Fitting an antibody to a cupin surface

How can an antibody grip a patch of strands and loops where prolines and aromatic rings lie among polar and charged groups? It must cover the greasy parts without stranding the polar ones. The target is a cupin domain-containing protein from Pseudomonadota, possibly one domain of it, and the binder is an antibody Fv. All structures and binding effects here are computed, not measured.

Target sequence: MVTFPPNGYTPAHRHPGSVNAVVLEGTVRSQMEGGPPTAYTVGQTWFEAPRALHMFAENPDPVHPAKLLATFVADTNCGPLMLPPDEN

Starting design: VH: QVQLVQSGAEVKKPGASVKVSCRASGYTITESDVSWVRQAPGQGLEWMGWIRPISGSTDYSQKLQGRVTMTTDTSTNTVYMELRTLQSDDTAVYYCARSDSLGGFIFTDDGMAVWGQGTTVTVSS VL: DVVMTQSPLSLPVTLGQPASISCRSSQSLVDIFGYTLLNWFQQGPGQSPRRLIYKVSNRSSGVPDRFSGSGSGTDFTLKISRVEAEDVGVYYCMQDAHSPYTFGGGTKVEIK

This is the structural model for those sequences.
């Protein structure tokens, strides 16, 4: 469960495994490398392939929080689930 | 060392536009949000809005909505603020200010940690 | 809009003596994580503002420990334990809990 405060965001990052994200509350604007920035609302999802660059995810609402559920599929002992954007 | 260097003073007539630049060094502008704050002569500080360079998102003060546009140029590591339809009460020193992240997974606007030197904009007929 | 009210507007002080500045917000500044988003800035004569304190009581890097912030709810205080000549200038509180972000009217600190 990831909660974004008003205007909150994640910087560029990667994950060691795949991620399925579903928005549970509010709106999350997200961009994967190679794709357009896209606004996701409740019930909408996106996929992150292993080690794909996630440019940002943000709550564009200046007043209300947003929430998403991130489901990771990764090998055991894969290390940190958040990796720097330039790790290859 | 993190620095923000702004463009030089401007003199404008009412109805004109001004575009102030804020060039960053010591960090990459996509790492944090940048706010713009102005200060009329002898007055306090007024927040104008912020831009998030990584996403292009902005939040403008409602007072200025429709007259202000903030943009970035990542190739020059520079943030811009343009104020249109200038009036005499837009005479002020304009500052850019960088937020910093103070840890954690989710970044928020953590106040205006590092400030530019200011740009004086004078609007007179 | 959140109104930030500072007092006093002018604060003449003697070198080496303490100084205290009050700030009150018209609304709670507590975010969904329980942080209170109240900041203090100092602007020396002819200078850009600089941040002294964030989240009520945390000193920014390079800020001397003679500066301290406190408060809760809607009432906040900046204290300077022993005023030095370099502390002259105008002090502003600021909230970044609610858009639009707003500053207090300022408190001018000067040596008498």
């Amino acid at each position: 469960m990831v909660t974004f405060p008003p205007n909150g965001y994640t910087p560029a990052h990667r994950h060691p495994g795949s991620v399925n994200a579903v928005v549970l509350e509010g709106t999350v604007r997200s961009q994967m490398e190679g794709g357009p920035p896209t606004a996701y609302t409740v019930g909408q999802t996106w996929f992150e392939a292993p080690r794909a660059l996630h440019m940002f995810a943000e709550n564009p609402d200046p007043v209300h929080p947003a929430k998403l559920l991130a489901t990771f599929v990764a090998d055991t002992n894969c290390g940190p689930l958040m990796l720097p954007p330039d790790e290859n | 060392q993190v620095q923000l260097v702004q463009s030089g003073a401007e003199v404008k007539k009412p109805g004109a536009s001004v575009k102030v630049s804020c060039r960053a060094s010591g960090y990459t502008i996509t790492e944090s949000d940048v706010s713009w704050v102005r200060q009329a002569p002898g007055q306090g500080l007024e927040w104008m809005g912020w831009i998030r360079p990584i996403s292009g998102s902005t939040d403008y003060s409602q007072k200025l909505q429709g007259r202000v546009t903030m943009t970035t140029d990542t190739s020059t590591n520079t943030v811009y603020m343009e104020l249109r339809t200038l009036q005499s009460d837009d005479t002020a020193v304009y500052y850019c200010a960088r937020s910093d992240s103070l840890g954690g997974f989710i970044f928020t606007d953590d106040g205006m940690a590092v400030w530019g030197q200011g740009t004086t904009v004078t609007v007179s007929s | 809009d959140v109104v930030m009210t500072q007092s006093p507007l002018s604060l003449p002080v003697t070198l080496g003596q303490p100084a205290s500045i009050s700030c009150r917000s018209s609304q709670s500044l507590v975010d969904i994580f329980g942080y209170t988003l109240l900041n203090w800035f100092q602007q020396g004569p002819g200078q850009s503002p600089r941040r002294l304190i964030y989240k009520v009581s945390n000193r920014s890097s390079g800020v001397p420990d003679r500066f301290s912030g406190s408060g809760s709810g809607t009432d906040f205080t900046l204290k300077i334990s022993r005023v030095e000549a370099e502390d002259v200038g105008v002090y502003y509180c600021m909230q970044d809990a609610h858009s639009p972000y707003t500053f207090g009217g300022g408190t001018k600190v000067e040596i008498k």

H: and L: mark the binder's heavy and light chains, and unprefixed residues belong to the target. Numbering runs sequentially along each chain. Each round is compared with the current lead, initially the starting design.

What does H:E31D do in CDR-H1? Predicted affinity is about the same, so the lead stays. Glutamate's backbone hydrogen-bonds to Y9, whereas aspartate only grazes that residue. The bond apparently contributes little.

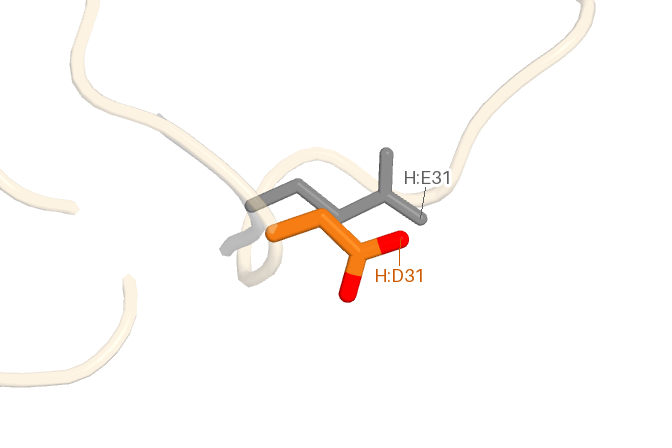
H:E31D, with no target residue near enough to draw; close-ups show old side chains gray, new ones orange and target residues blue. These views use one predicted model apiece and draw its polar contacts as dashes; the description keeps to bonds found in a majority of the models.

How do H:R52L in CDR-H2 and H:M112K in CDR-H3 fare together? The pair is predicted to be severely damaging and is dropped. Arginine forms a salt bridge with E58, hydrogen-bonds to the N7 backbone and rests against Y9, while H:M112 has no lasting contact. The variant cannot be placed reliably. Leucine's inability to make those polar bonds is a likely cause, though the lysine may contribute.

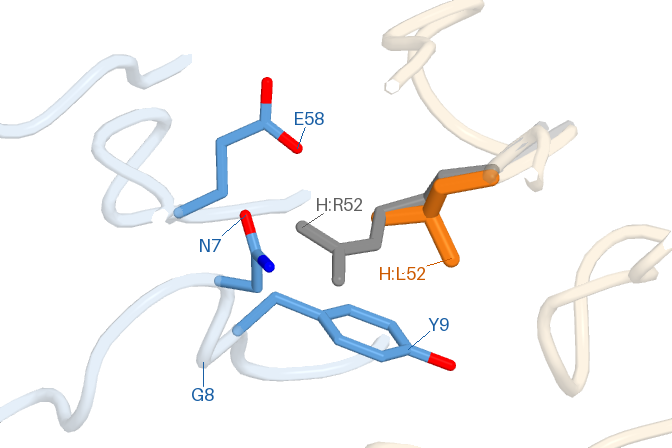
H:R52L beside N7, Y9 and E58.

What about H:R52Y with L:I32L in CDR-L1? This variant ranks far worse and is set aside. Its binding geometry is uncertain. Tyrosine can hydrogen-bond but has no positive charge for E58, and leucine reshapes a side chain that touches T3, P5 and P65. Either could be responsible.

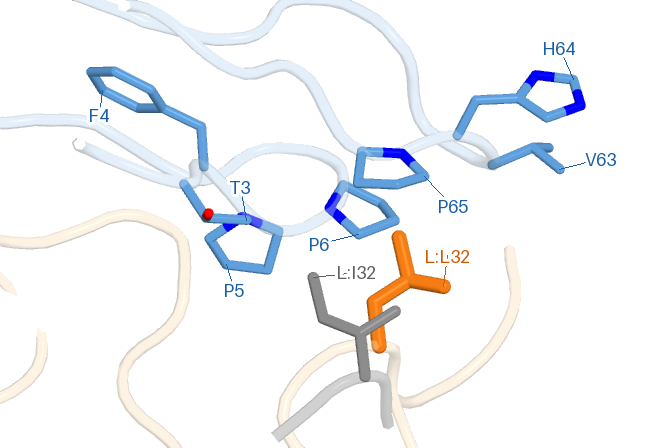
L:I32L near T3, P5 and P65.

What follows from H:I106P in CDR-H3? It is expected to help and becomes the current lead. Isoleucine lies against F4, P5 and G8, yet proline keeps no consistent contact, so the contacts do not explain the gain. Proline restricts the backbone and may favor a useful loop shape.

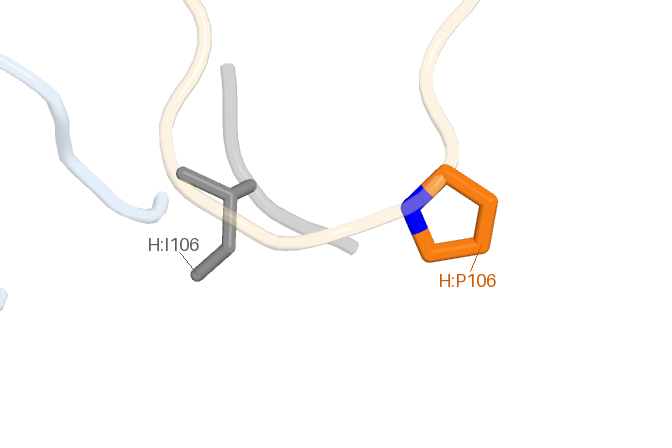
H:I106P, with no target residue close enough to show.

How does the lead respond to H:I54L in CDR-H2 plus H:F107Y in CDR-H3? Predicted affinity is much lower, and neither is kept. In the lead, H:I54 nestles against M55 and F56, and H:F107 against P11. The variant has no dependable model. Shifted branching or an added hydroxyl could disturb these nonpolar contacts, but the effects cannot be separated.

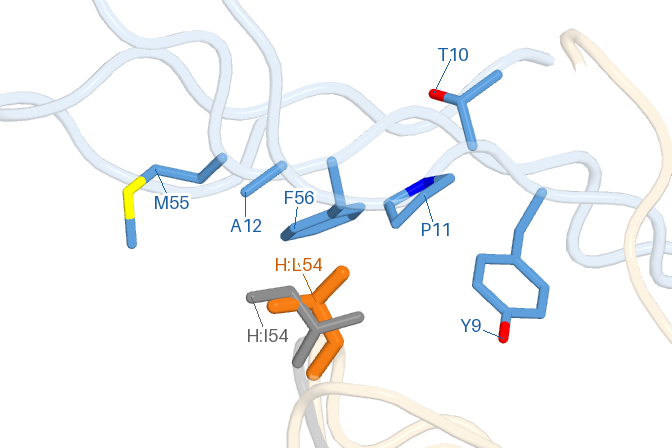
H:I54L near Y9, M55 and F56.

What happens with H:S101R in CDR-H3 and L:I32R? Together they are expected to hurt greatly and are discarded. The serine only brushes Y9, and the isoleucine covers T3 and P5. No trustworthy arrangement emerges with the arginines. A long, charged side chain may suit the proline surface poorly, although crowding near Y9 is also possible.

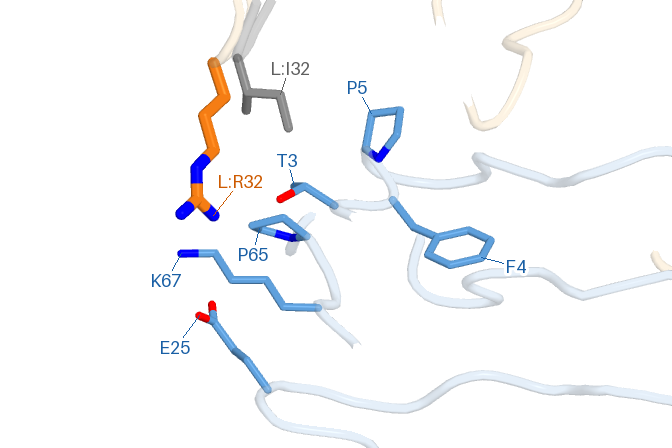
L:I32R near T3, P5, E25 and K67.

Where does H:R52W, combined with H:G103N in CDR-H3, leave the design? It is predicted to bind far more weakly, so the lead stands. The glycine skims G8, Y9 and T10, but the variant's contacts cannot be established. Like leucine and tyrosine, tryptophan cannot replace arginine's salt bridge to E58. That shared loss is suggestive, though each came with another replacement.

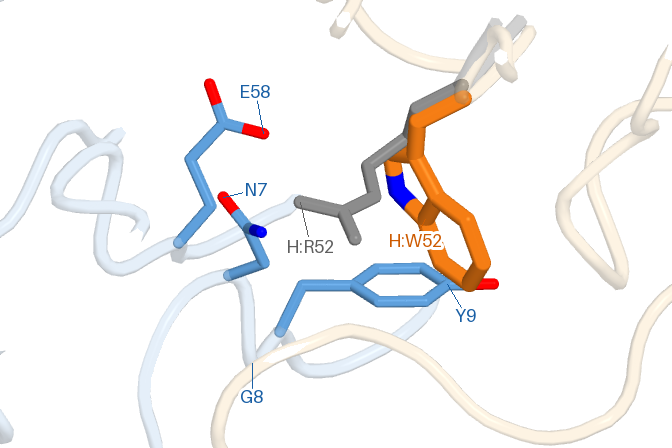
H:R52W beside N7, Y9 and E58.

What is the effect of H:I54F alone? It ranks far worse and is rejected. Isoleucine fits against M55 and F56, while the phenylalanine variant finds no convincing fit. Both are hydrophobic, so shape probably matters here, which would also agree with the earlier leucine result.

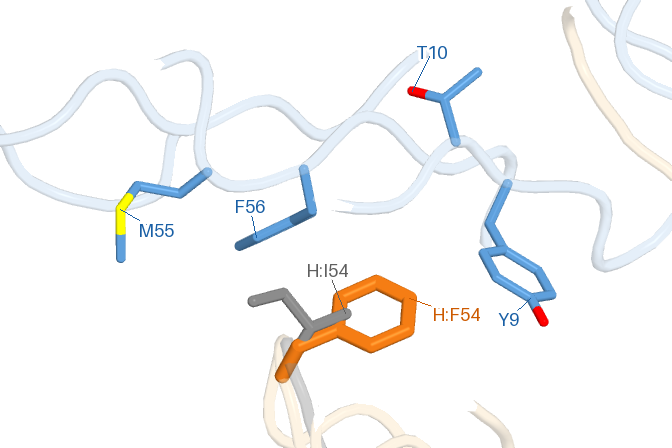
H:I54F near Y9, M55 and F56.

How do H:E31V and L:I32W perform as a pair? They are predicted to be very damaging and go no further. Glutamate now only grazes Y9, so a bulky indole crowding T3 and P5 is a tempting explanation. With two replacements and no reliable structure, that remains a guess.

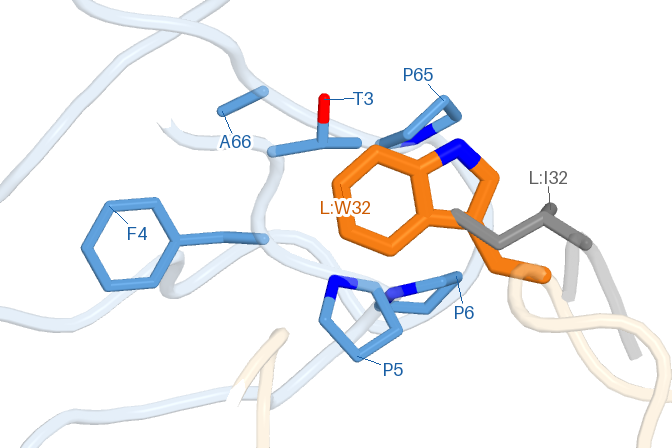
L:I32W near T3, P5 and P65.

What does H:G104I bring to CDR-H3? The variant is predicted to bind more tightly and takes over as the current lead, retaining H:P106. Glycine makes only glancing contact with Y9, whereas isoleucine reaches F4 and T10. Burying nonpolar surface against the phenyl ring and threonine plausibly supplies the gain.

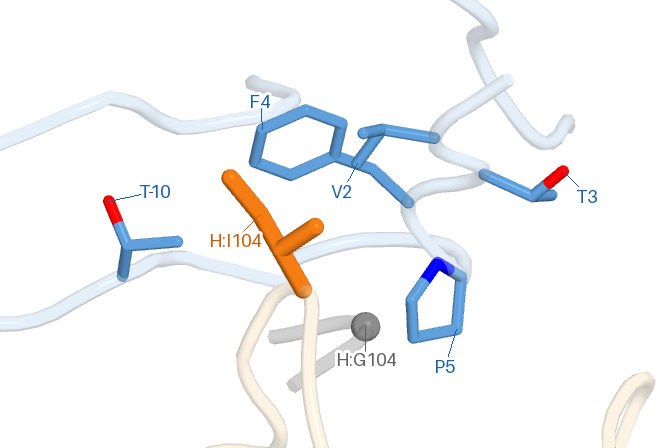
H:G104I among V2, F4, P5 and T10.

What if H:G103D accompanies the reversal H:I104G? The pair is predicted to be tolerated, without displacing the lead. The faint Y9 contact at H:103 disappears, as do the F4 and T10 contacts at H:104. Those losses do not explain the even result. Aspartate might compensate through loop shape, but it is not tested alone.

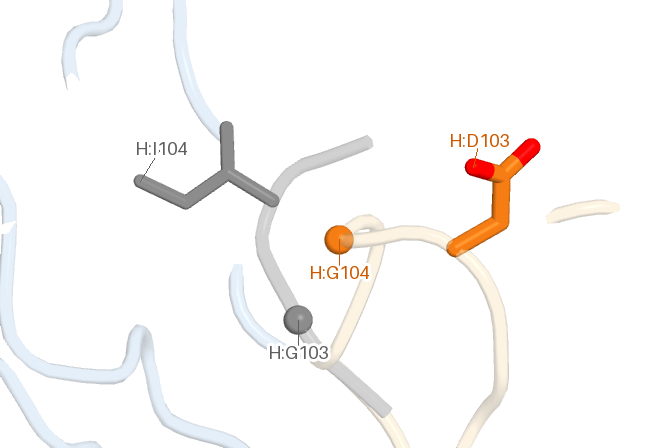
H:I104G and H:G103D, with no target residue within drawing range.

How does H:S32H in CDR-H1 compare? Predicted affinity is lower, so serine stays. Both residues only skim Y9, leaving the decline unexplained by contacts. The larger ring may strain the binder's own loops.

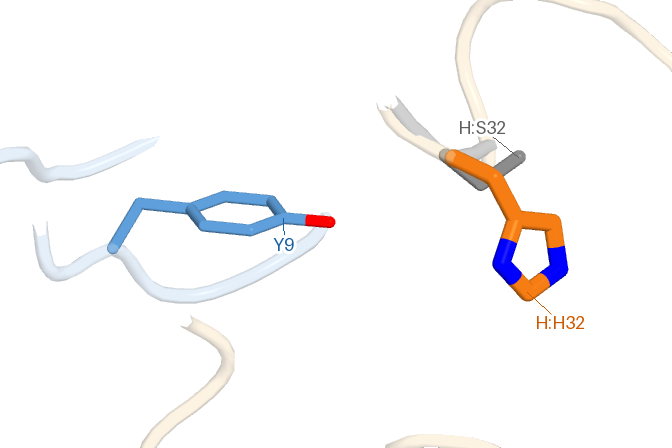
H:S32H beside Y9.

What comes of H:D100E in CDR-H3? It ranks about level with the lead and is not adopted. Aspartate has a marginal contact with Y9, and glutamate has none that persists. Keeping the charge while lengthening a peripheral side chain seems to matter little.

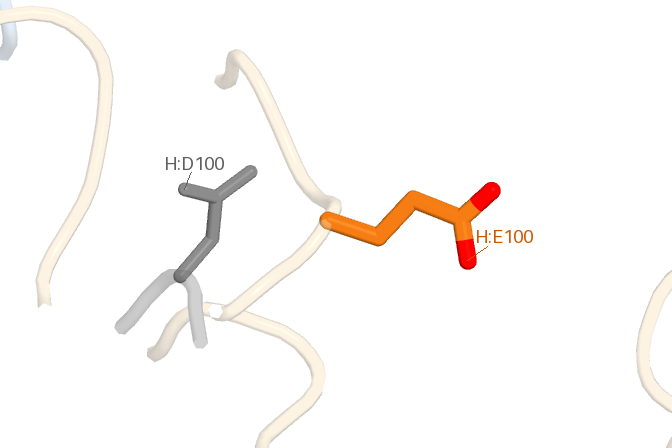
H:D100E, with no target residue near enough to appear.

What results from H:G103S together with L:I32V? Predicted affinity is much higher, and both join the lead. Serine settles against Y9, which glycine only brushes. The smaller valine keeps T3 and P5 and adds P65. Elsewhere, H:L102 gains contact with N7 and H:F107 with L83. This suggests a better-seated interface, but neither replacement can take sole credit.

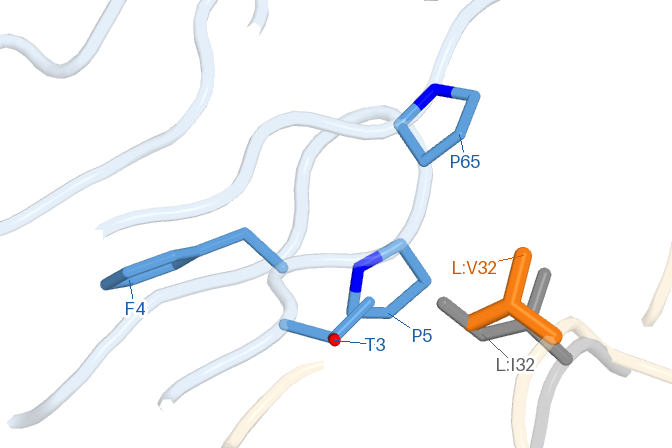
L:I32V near T3, P5 and P65.

How about H:S99D in CDR-H3 with L:F33L in CDR-L1? The combination is predicted to be tolerated, and the lead is unchanged. Neither residue at H:99 holds a target contact, and leucine covers T3 and P5 as phenylalanine does. That spot appears to accept a nonpolar side chain without an aromatic ring.

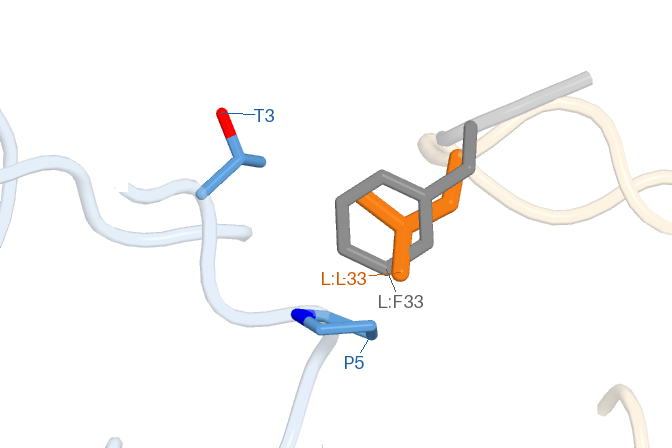
L:F33L beside T3 and P5.

What does H:I104G do alone in this lead? It is expected to hurt severely, so isoleucine remains. Isoleucine now touches F4, P5 and T10, and its backbone hydrogen-bonds to Y9. Glycine loses all this, and the binder shifts. H:L102 loses its N7 and Y9 contacts, including a backbone hydrogen bond. H:P106 moves onto V2 and F4, and H:F107 bonds to the Y9 backbone, apparently without making up the loss. Isoleucine seems to anchor this loop arrangement, though the tolerated reversal alongside H:G103D shows that its value depends on context.

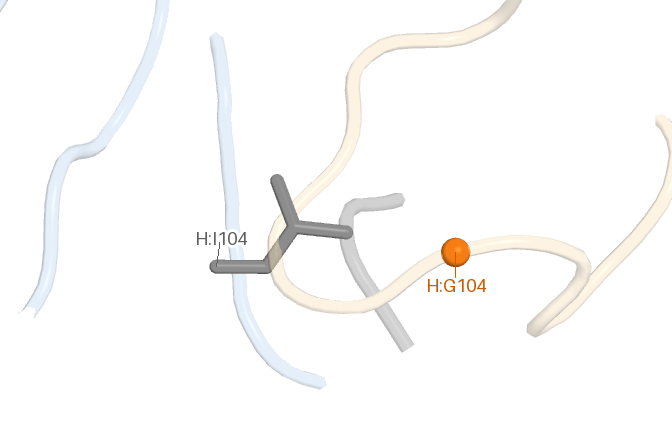
H:I104G, with no target residue close enough to include.

The best design overall carries H:G103S, H:G104I, H:I106P and L:I32V. It ranks far better than the start, and its interface is modelled with confidence.

Final design: VH: QVQLVQSGAEVKKPGASVKVSCRASGYTITESDVSWVRQAPGQGLEWMGWIRPISGSTDYSQKLQGRVTMTTDTSTNTVYMELRTLQSDDTAVYYCARSDSLSIFPFTDDGMAVWGQGTTVTVSS VL: DVVMTQSPLSLPVTLGQPASISCRSSQSLVDVFGYTLLNWFQQGPGQSPRRLIYKVSNRSSGVPDRFSGSGSGTDFTLKISRVEAEDVGVYYCMQDAHSPYTFGGGTKVEIK

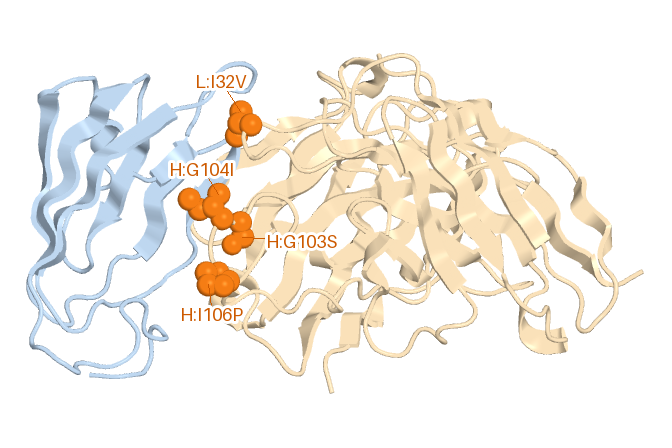
The final complex, with the target pale blue, the binder pale orange and side chains that differ from the start as orange spheres.

What does this target want from a binder? The predictions favor a CDR-H3 that makes backbone hydrogen bonds to Y9 through H:L102 and H:I104, with the isoleucine covering F4, P5 and T10. Serine at H:103 lies against Y9, and proline at H:106 probably shapes the loop. The rings of H:F105 and H:F107 cover the patch around H13 and M82.

In CDR-H2, the predictions favor arginine at H:52 to link N7, Y9 and E58, with H:S55 and H:S57 also hydrogen-bonding to E58, and isoleucine at H:54 against M55 and F56. The surface around T3 and P5 appears to suit a compact, branched residue such as valine at L:32, with phenylalanine or leucine at L:33.

The clearest things to avoid are phenylalanine at H:54, histidine at H:32 and glycine at H:104 in the final loop. Losing H:R52, or placing leucine, arginine or tryptophan at L:32, also looks unfavorable, though that evidence comes only from paired replacements.